Client: My target is a DUF4398 domain-containing protein from Nitrospiraceae: MSQSVKRAQRNSHTGIYTVLCVWSFLMAGCQEPPIHQLQEARQAVEKAKREGAYTYAPDLYSLAESELTVGEEEFYNQSRKIFWARDYSMATRLMMLAQTDAHQALALAQDEKQKSSM

My starting nanobody, numbered sequentially along the chain, is: QVQLQESGGGLVQAGGSLRLSCAASGRTDDLVAVGWFRQAPGKEREFVTAINVLTGYANYADSVKGRFTISRDNAKNTAYLQMNSLKPEDTAVYYCAGSTVSIRRPASSYAYWGQGTQVTVSS

Predicted structure:
């Protein structure tokens, strides 16, 4: 039993140690799970797919899909860790890249569809 | 802020193979894409291939698909271009390029460039 950890966990009167352990835990896992970012990335990729990006912007669409897939894997891997070991920063970065690339794939697909229909 | 150094260029016979390396240094944690462009005399710099160093997703120009393979070693901050079945048309100066955004085809999308390495494929 580590002296510093057990004192912090057992001694509510020295609440500084308990608060510091809780705050250290919160700071170490302080990043909120990126649920909103994940939902936005998923929606962006799905919208690009529905609007034909697989056909009209295949490179950008595939890139966005790969970033979402790896971002989801990273999110899941972090969520399986004990809460003070979690670090969602890479998952968040990949979700943001996926969203950006999906938006660009959508825009390119919409432009290419109009050119093709002319 | 990111320095790129190519190596591995040279003279090779048609049908031969060559492996280029691109070592990155500096603030490499910001890199998302690393790739290769090439420029033959009198021609514009053209996209060859790039890899997303976060996901391993790779993109290839049609002219090199099936012959060239890009790979990465993130522990060494190095990307590799394996060039097989080389043709005289592959003769060019090859430039390593890096970006803090995802893979794009236009050269203007890449902020960091190496100095180039000559690849010459003889008949």
């Amino acid at each position: 039993m580590s002296q510093s950890v057990k004192r912090a966990q057992r001694n509510s009167h020295t609440g500084i140690y308990t608060v510091l352990c809780v705050w250290s835990f919160l700071m170490a896992g302080c990043q909120e799970p990126p649920i909103h970012q994940l939902q936005e990335a998923r929606q962006a990729v799905e919208k690009a797919k529905r609007e034909g990006a697989y056909t009209y912007a295949p490179d950008l669409y595939s890139l966005a899909e790969s970033e979402l897939t790896v971002g989801e894997e990273e999110f899941y891997n972090q969520s399986r860790k004990i809460f003070w070991a979690r670090d969602y920063s890479m998952a968040t970065r990949l979700m943001m890249l996926a969203q950006t690339d999906a938006h660009q794939a959508l825009a390119l697909a919409q432009d290419e569809k109009q050119k093709s229909s002319m | 802020q990111v320095q790129l150094q190519e190596s591995g260029g040279g003279l090779v016979q048609a049908g031969g193979s060559l492996r280029l390396s691109c070592a990155a240094s500096g603030r490499t944690d910001d890199l998302v894409a690393v790739g290769w462009f090439r420029q033959a005399p009198g021609k514009e710099r053209e996209f060859v291939t790039a890899i997303n160093v976060l996901t391993g997703y790779a993109n290839y120009a049609d002219s090199v698909k099936g012959r060239f393979t890009i790979s990465r070693d993130n522990a060494k901050n190095t990307a590799y271009l394996q060039m097989n079945s080389l043709k005289p048309e592959d003769t060019a100066v090859y430039y390593c390029a890096g970006s803090t955004v995802s893979i794009r085809r236009p050269a203007s999308s890449y902020a960091y460039w190496g100095q180039g390495t000559q690849v010459t494929v003889s008949s």

Consultant: The structures are computed rather than measured, so every binding effect is a prediction.

Client: The first round puts threonine in place of the binder's Ser102 and arginine in place of Ile103. Both CDR3 residues touch target Leu63, and Ser102 hydrogen-bonds to target Glu67 and Asp101. Is this likely to strengthen binding?

Consultant: No, it is predicted to weaken it greatly. No reliable complex emerges, so the contacts offer no explanation. The starting design remains the reference, which changes only when a variant beats it.

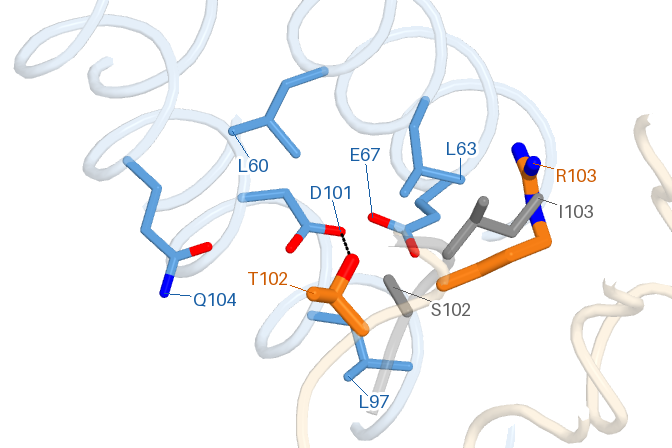
Threonine in place of Ser102 and arginine in place of Ile103 near target Leu63, Glu67 and Asp101, with old side chains gray, new ones orange and target residues blue. Each close-up shows one of several predicted models, with close polar atoms joined by dashes; some don't hold up in repeat predictions, and the text doesn't count them.

Client: Next come alanine in place of Asp29, phenylalanine in place of Leu54 and threonine in place of Tyr57. Asp29's backbone bonds to target Arg93, Leu54 rests on target Met90, Arg93 and Leu94, and Tyr57 covers target Ser62, Leu63 and Ser66. Tell me whether this affects binding.

Consultant: It seems to: predicted binding weakens sharply, and the binder's placement becomes uncertain. Reshaping two CDR2 packing residues at once may spoil the fit.

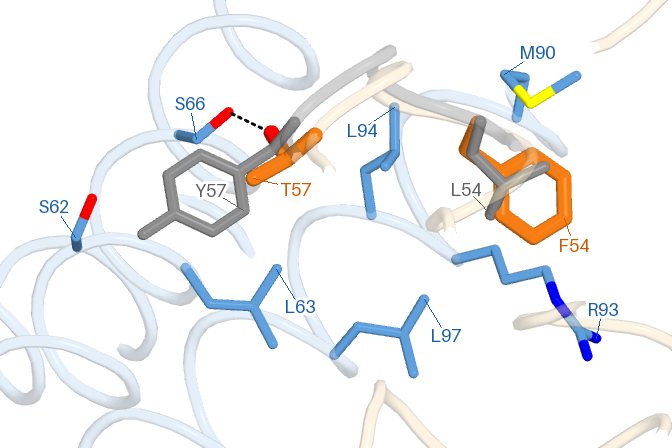
Phenylalanine in place of Leu54 and threonine in place of Tyr57, with target Leu63, Met90 and Leu94.

Client: With histidine in place of Tyr57 and tyrosine in place of Ser102, both beside target Leu63, is the variant predicted to bind more tightly than the reference?

Consultant: No; modelled binding is much weaker, with no dependable pose. Tyrosine may be too bulky for serine's spot, though histidine could also be responsible.

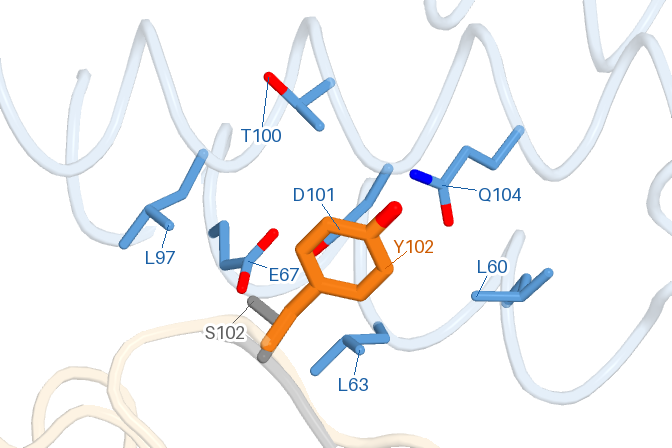
Tyrosine in place of Ser102, laid onto the earlier design's pose, near target Leu63, Glu67 and Asp101.

Client: Asp30's backbone bonds to target Arg93, and Thr55 touches target Glu67 and Val70. I'm worried glutamate in place of Asp30 and isoleucine in place of Thr55 might wreck binding. Should I be?

Consultant: No, they are predicted to enhance it. Glu30 keeps the backbone bond, while Ile55 adds target Ser66 and Leu94. A larger nonpolar side chain plausibly suits the greasy Val70 and Leu94, outweighing Ser102's lost packing on Leu63 and binder Arg104's lost bond to target Gln104. Both replacements enter the reference.

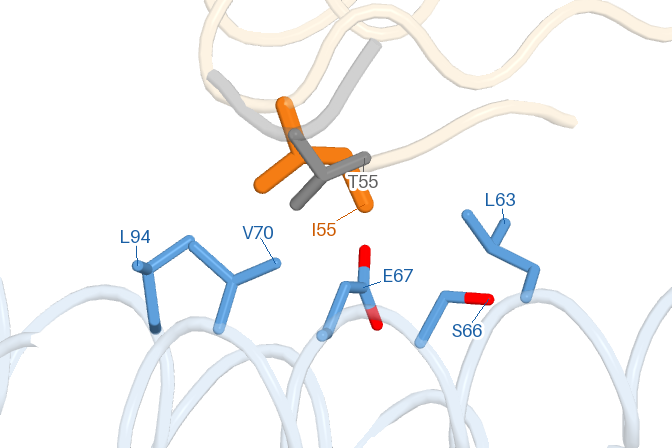
Isoleucine in place of Thr55, with target Ser66, Glu67, Val70 and Leu94.

Client: Now take threonine in place of Ser102, which bonds to target Glu67 and Asp101, and tyrosine in place of Arg105, which forms a salt bridge with target Asp59. True or false: this is expected to bind less tightly than the reference.

Consultant: True, far less tightly in the prediction. Thr102 bonds to Glu67 but only packs against Asp101 and Leu63. Tyr105 hydrogen-bonds to Asp59 without offering a charge. Either loss at these acidic residues could matter.

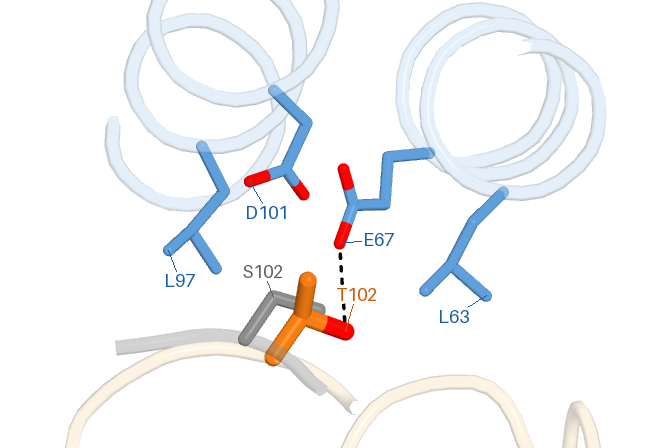
Threonine in place of Ser102, with target Leu63, Glu67 and Asp101.

Client: Consider isoleucine in place of Leu31, histidine in place of Tyr57 and glycine in place of Ser102. Leu31 grazes target Arg93, Tyr57 now bonds to target Ser62 and Asp59's backbone, and Ser102 holds its two acids. Are these replacements predicted to strengthen binding?

Consultant: No, they are expected to weaken it drastically. The pose is unreliable, perhaps because glycine has no hydroxyl and histidine lacks tyrosine's reach.

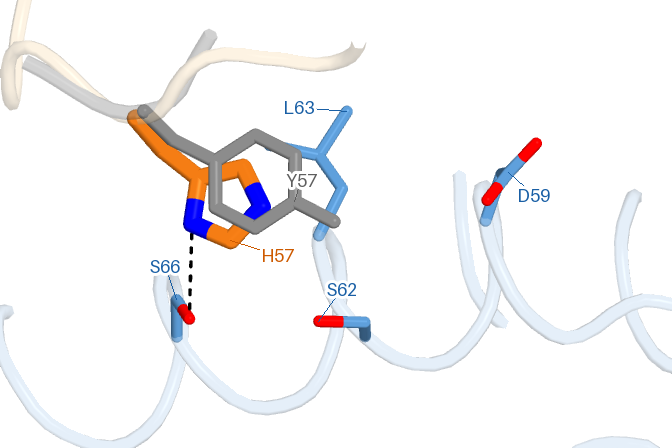
Histidine in place of Tyr57, with target Asp59, Ser62 and Leu63.

Client: Tell me whether serine in place of Val32, glycine in place of Ser102 and valine in place of Arg105 affect binding. The originals meet target Leu97, the Glu67 and Asp101 pair, and Asp59, respectively.

Consultant: They seem to: computed binding falls steeply, leaving no credible pose. Removing a nonpolar contact, a hydroxyl and a charge together may be too much.

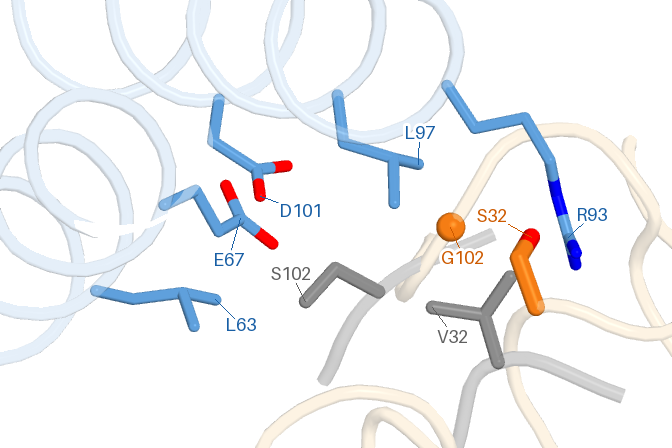
Glycine in place of Ser102 and serine in place of Val32, with target Glu67, Leu97 and Asp101.

Client: Asp29's backbone bonds to target Arg93, and Asn52 bonds to target Glu67. Is the variant with glutamate in place of Asp29 and leucine in place of Asn52 expected to bind more tightly?

Consultant: No; predicted binding is much weaker. Leu52 lies against Leu63 and Glu67 but cannot hydrogen-bond, which probably leaves that carboxylate poorly satisfied. Binder Glu29 and Glu30 also lose their bonds to Arg93.

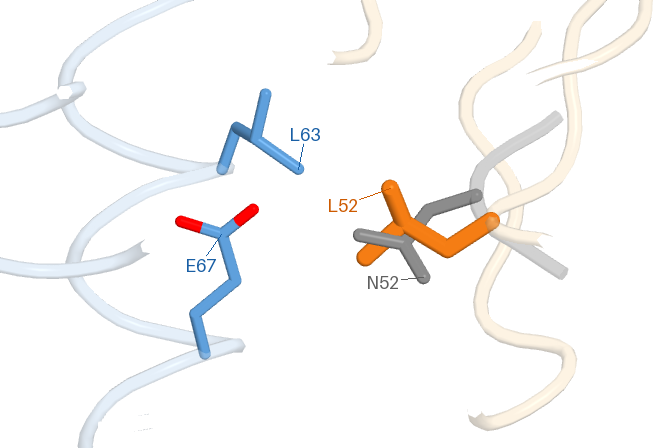
Leucine in place of Asn52, with target Leu63 and Glu67.

Client: What about glutamate in place of Asp29 again, with threonine in place of both Ala58 and Val101? Only Asp29 steadily contacts the target, at Arg93. Should I worry?

Consultant: No, binding is expected to improve, and all three join the reference. Glu29 keeps the backbone bond, neither threonine makes steady contact, and binder Arg104 regains target Gln104. The contacts don't reveal which replacement helps, but Glu29's tolerance here casts suspicion on the previous round's leucine.

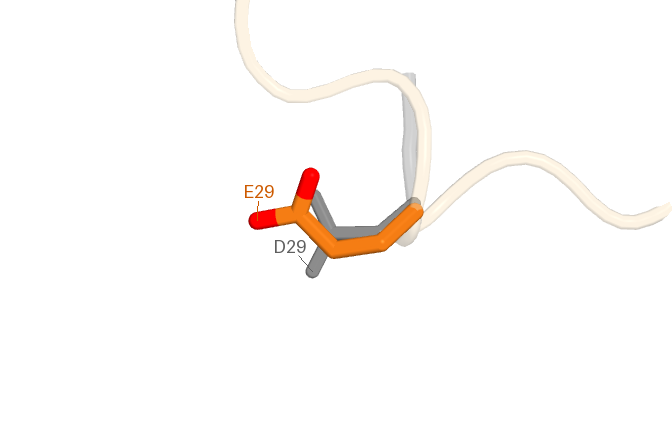
Glutamate in place of Asp29, with no target residue close enough to draw.

Client: Next are histidine in place of Asn52, leucine in place of Val53 and threonine in place of Ile55. Asn52 bonds to target Glu67, Val53 has no steady partner, and Ile55 reaches target Val70 and Leu94. True or false: predicted binding is weaker.

Consultant: False; modelled binding is roughly equal, so the reference stands. His52 both bonds to and packs against Glu67, Leu53 stays uninvolved, and Thr55 gives up Ser66 and Leu94. A gain and a loss may cancel.

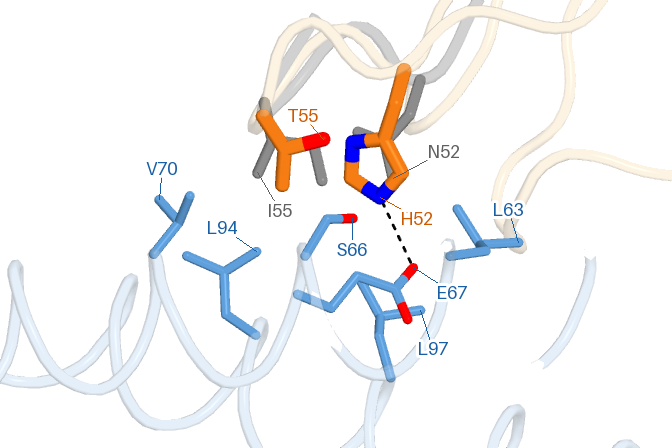
Threonine in place of Ile55 and histidine in place of Asn52, with target Glu67, Val70 and Leu94.

Client: In this reference, Ile103 only brushes target Leu63, and Arg105 only brushes target Asp59. Are serine in place of Ile103 and lysine in place of Arg105 likely to strengthen binding?

Consultant: No, they are predicted to weaken it considerably. Lys105 forms a salt bridge with Asp59, but binder Tyr57, Asn59 and Ser102 lose hydrogen bonds to target Ser62, Asp59 and Glu67, respectively. One new bridge apparently cannot repay that disruption.

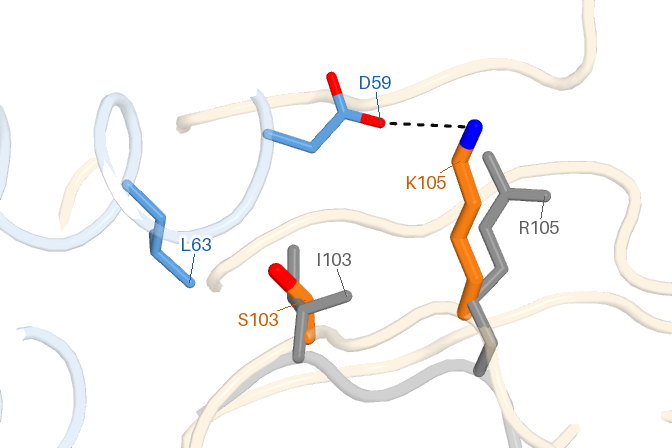
Lysine in place of Arg105 and serine in place of Ile103, with target Asp59 and Leu63.

Client: Leu31's backbone now bonds to target Arg93, and Asn52 still holds target Glu67. Do asparagine in place of Leu31 and arginine in place of Asn52 affect binding?

Consultant: They seem to: predicted binding drops heavily, without a trustworthy pose. Arginine complements Glu67's charge but may be too long here, and Asn31's share is unknown.

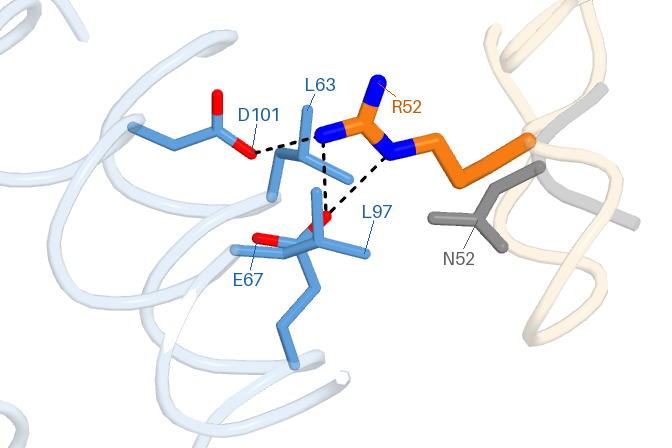
Arginine in place of Asn52, with target Leu63, Glu67 and Leu97.

Client: Does glycine in place of Ser102, partner of target Glu67 and Asp101, with proline in place of Ile103, beside target Leu63, give tighter predicted binding?

Consultant: No; computed binding is far weaker and the arrangement unresolved. The hydroxyl is gone, and glycine followed by proline could reshape the loop.

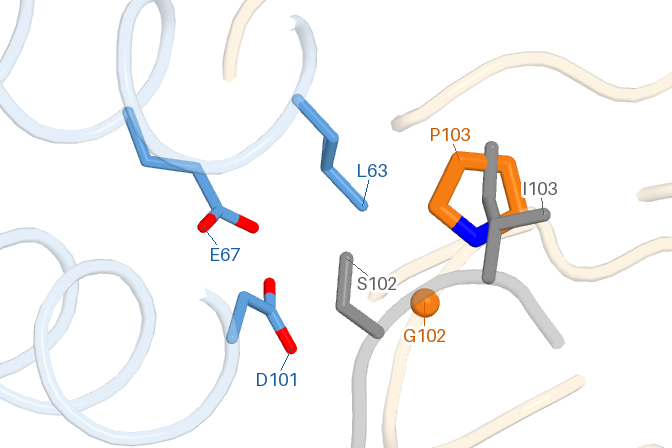
Glycine in place of Ser102 and proline in place of Ile103, with target Leu63, Glu67 and Asp101.

Client: Glu30's backbone bonds to target Arg93, while Arg104 forms a salt bridge with target Asp101 and bonds to target Gln104. Should glutamine in place of Glu30 and histidine in place of Arg104 worry me?

Consultant: Yes, binding is predicted to worsen markedly. Gln30 only skims Arg93, and His104 hardly reaches Leu60, Asp101 or Gln104. Shorter and mostly uncharged, histidine likely cannot do arginine's job.

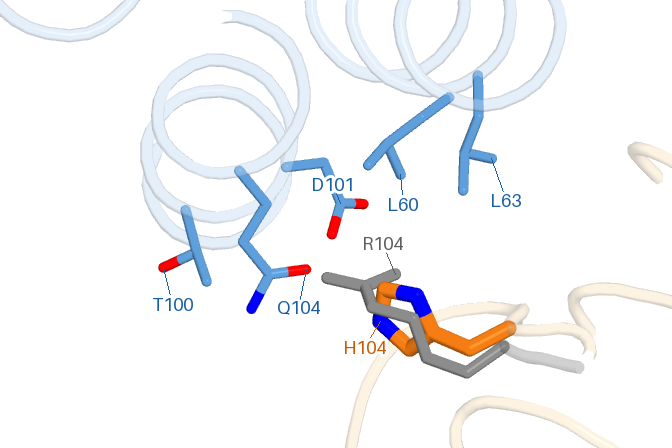
Histidine in place of Arg104, with target Leu60, Asp101 and Gln104.

Client: Take phenylalanine in place of Glu29, whose backbone holds target Arg93, and arginine in place of Tyr57, which engages target Asp59, Ser62 and Leu63. True or false: this is expected to bind less tightly.

Consultant: True, much less tightly by prediction. Phe29 keeps the backbone bond. Arg57 bonds to Ser62 and Ser66 and packs on Leu63 but misses Asp59, while binder Ile55 loses Leu94. Extra hydrogen bonds may not substitute for an aromatic ring, although losing Glu29's charge near Arg93 could also hurt.

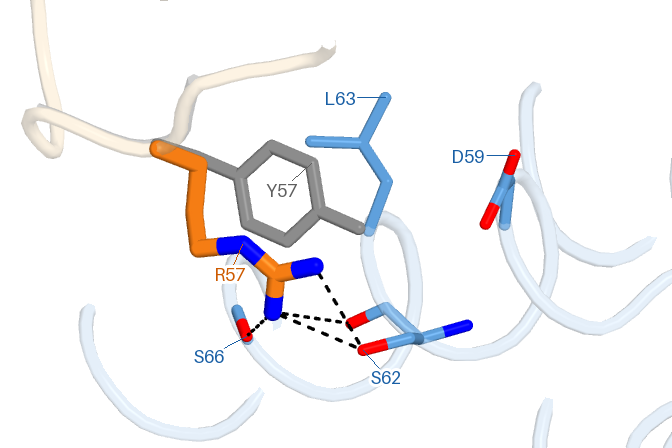
Arginine in place of Tyr57, with target Asp59, Ser62, Leu63 and Ser66.

Client: Is histidine in place of Asn52, which bonds to target Glu67, likely to strengthen binding alongside serine in place of Pro106, which has no steady contact?

Consultant: Yes, that is the prediction, and both enter the reference. His52 keeps the bond and adds packing on Glu67, and binder Tyr57 gains target Ser66. With Ile55 retained this time, the ring's benefit may show, though Ser106, still without steady contact, could help indirectly.

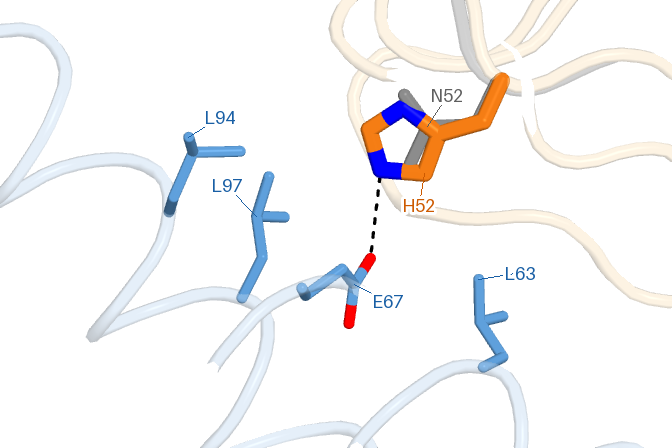
Histidine in place of Asn52, with target Leu63, Glu67 and Leu94.

Client: Do tryptophan in place of Glu30 and asparagine in place of both Tyr57 and Ser102 affect binding? The originals bond to target Arg93, to Asp59 and Ser62, and to Glu67 and Asp101, respectively.

Consultant: They seem to: modelled binding weakens severely, and no convincing complex forms. Three anchoring points change together, so none can be singled out.

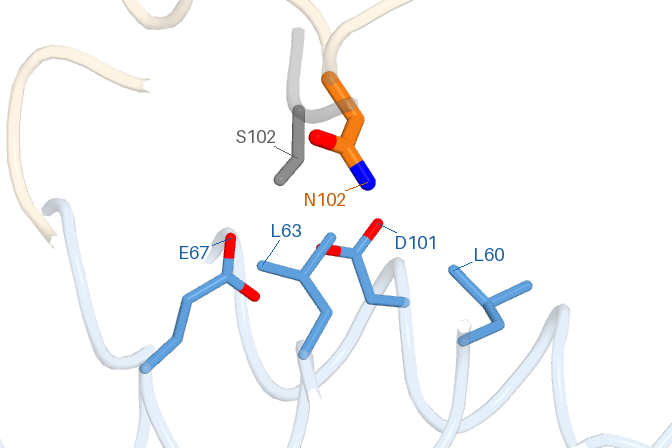
Asparagine in place of Ser102, with target Leu63, Glu67 and Asp101.

Client: Which design is best overall?

Consultant: The one carrying Glu29, Glu30, His52, Ile55, Thr58, Thr101 and Ser106. It has a confidently modelled interface and is predicted to bind far better than the start: QVQLQESGGGLVQAGGSLRLSCAASGRTEELVAVGWFRQAPGKEREFVTAIHVLIGYTNYADSVKGRFTISRDNAKNTAYLQMNSLKPEDTAVYYCAGSTTSIRRSASSYAYWGQGTQVTVSS

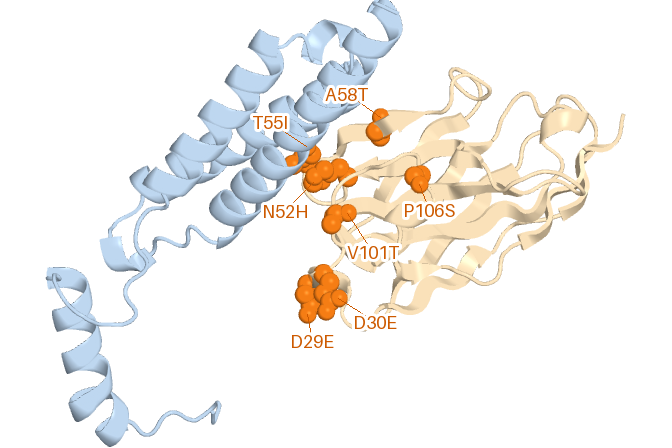
The final complex, with the target pale blue, the binder pale orange and side chains that differ from the start as orange spheres.

Client: What does this target want from a binder?

Consultant: The predictions favor hydrogen-bond donors and positive charges facing the acids on its helices: binder His52 at Glu67, Ser102 between Glu67 and Asp101, Arg104 at Asp101, and Asn59 and Arg105 at Asp59. They favor nonpolar packing alongside, with binder Val32 on Leu97, Leu54 on Met90 and Leu94, Ile55 on Val70 and Leu94, and Tyr57's ring across Ser62, Leu63 and Ser66. Binder positions 29 and 30 hold Arg93 through their backbones, and glutamate suits both.

They argue against leucine or arginine at binder position 52, and against replacing Tyr57, Ser102, Arg104 or Arg105. Every such variant fares far worse in the models, though each carries other replacements too, so individual blame remains an inference.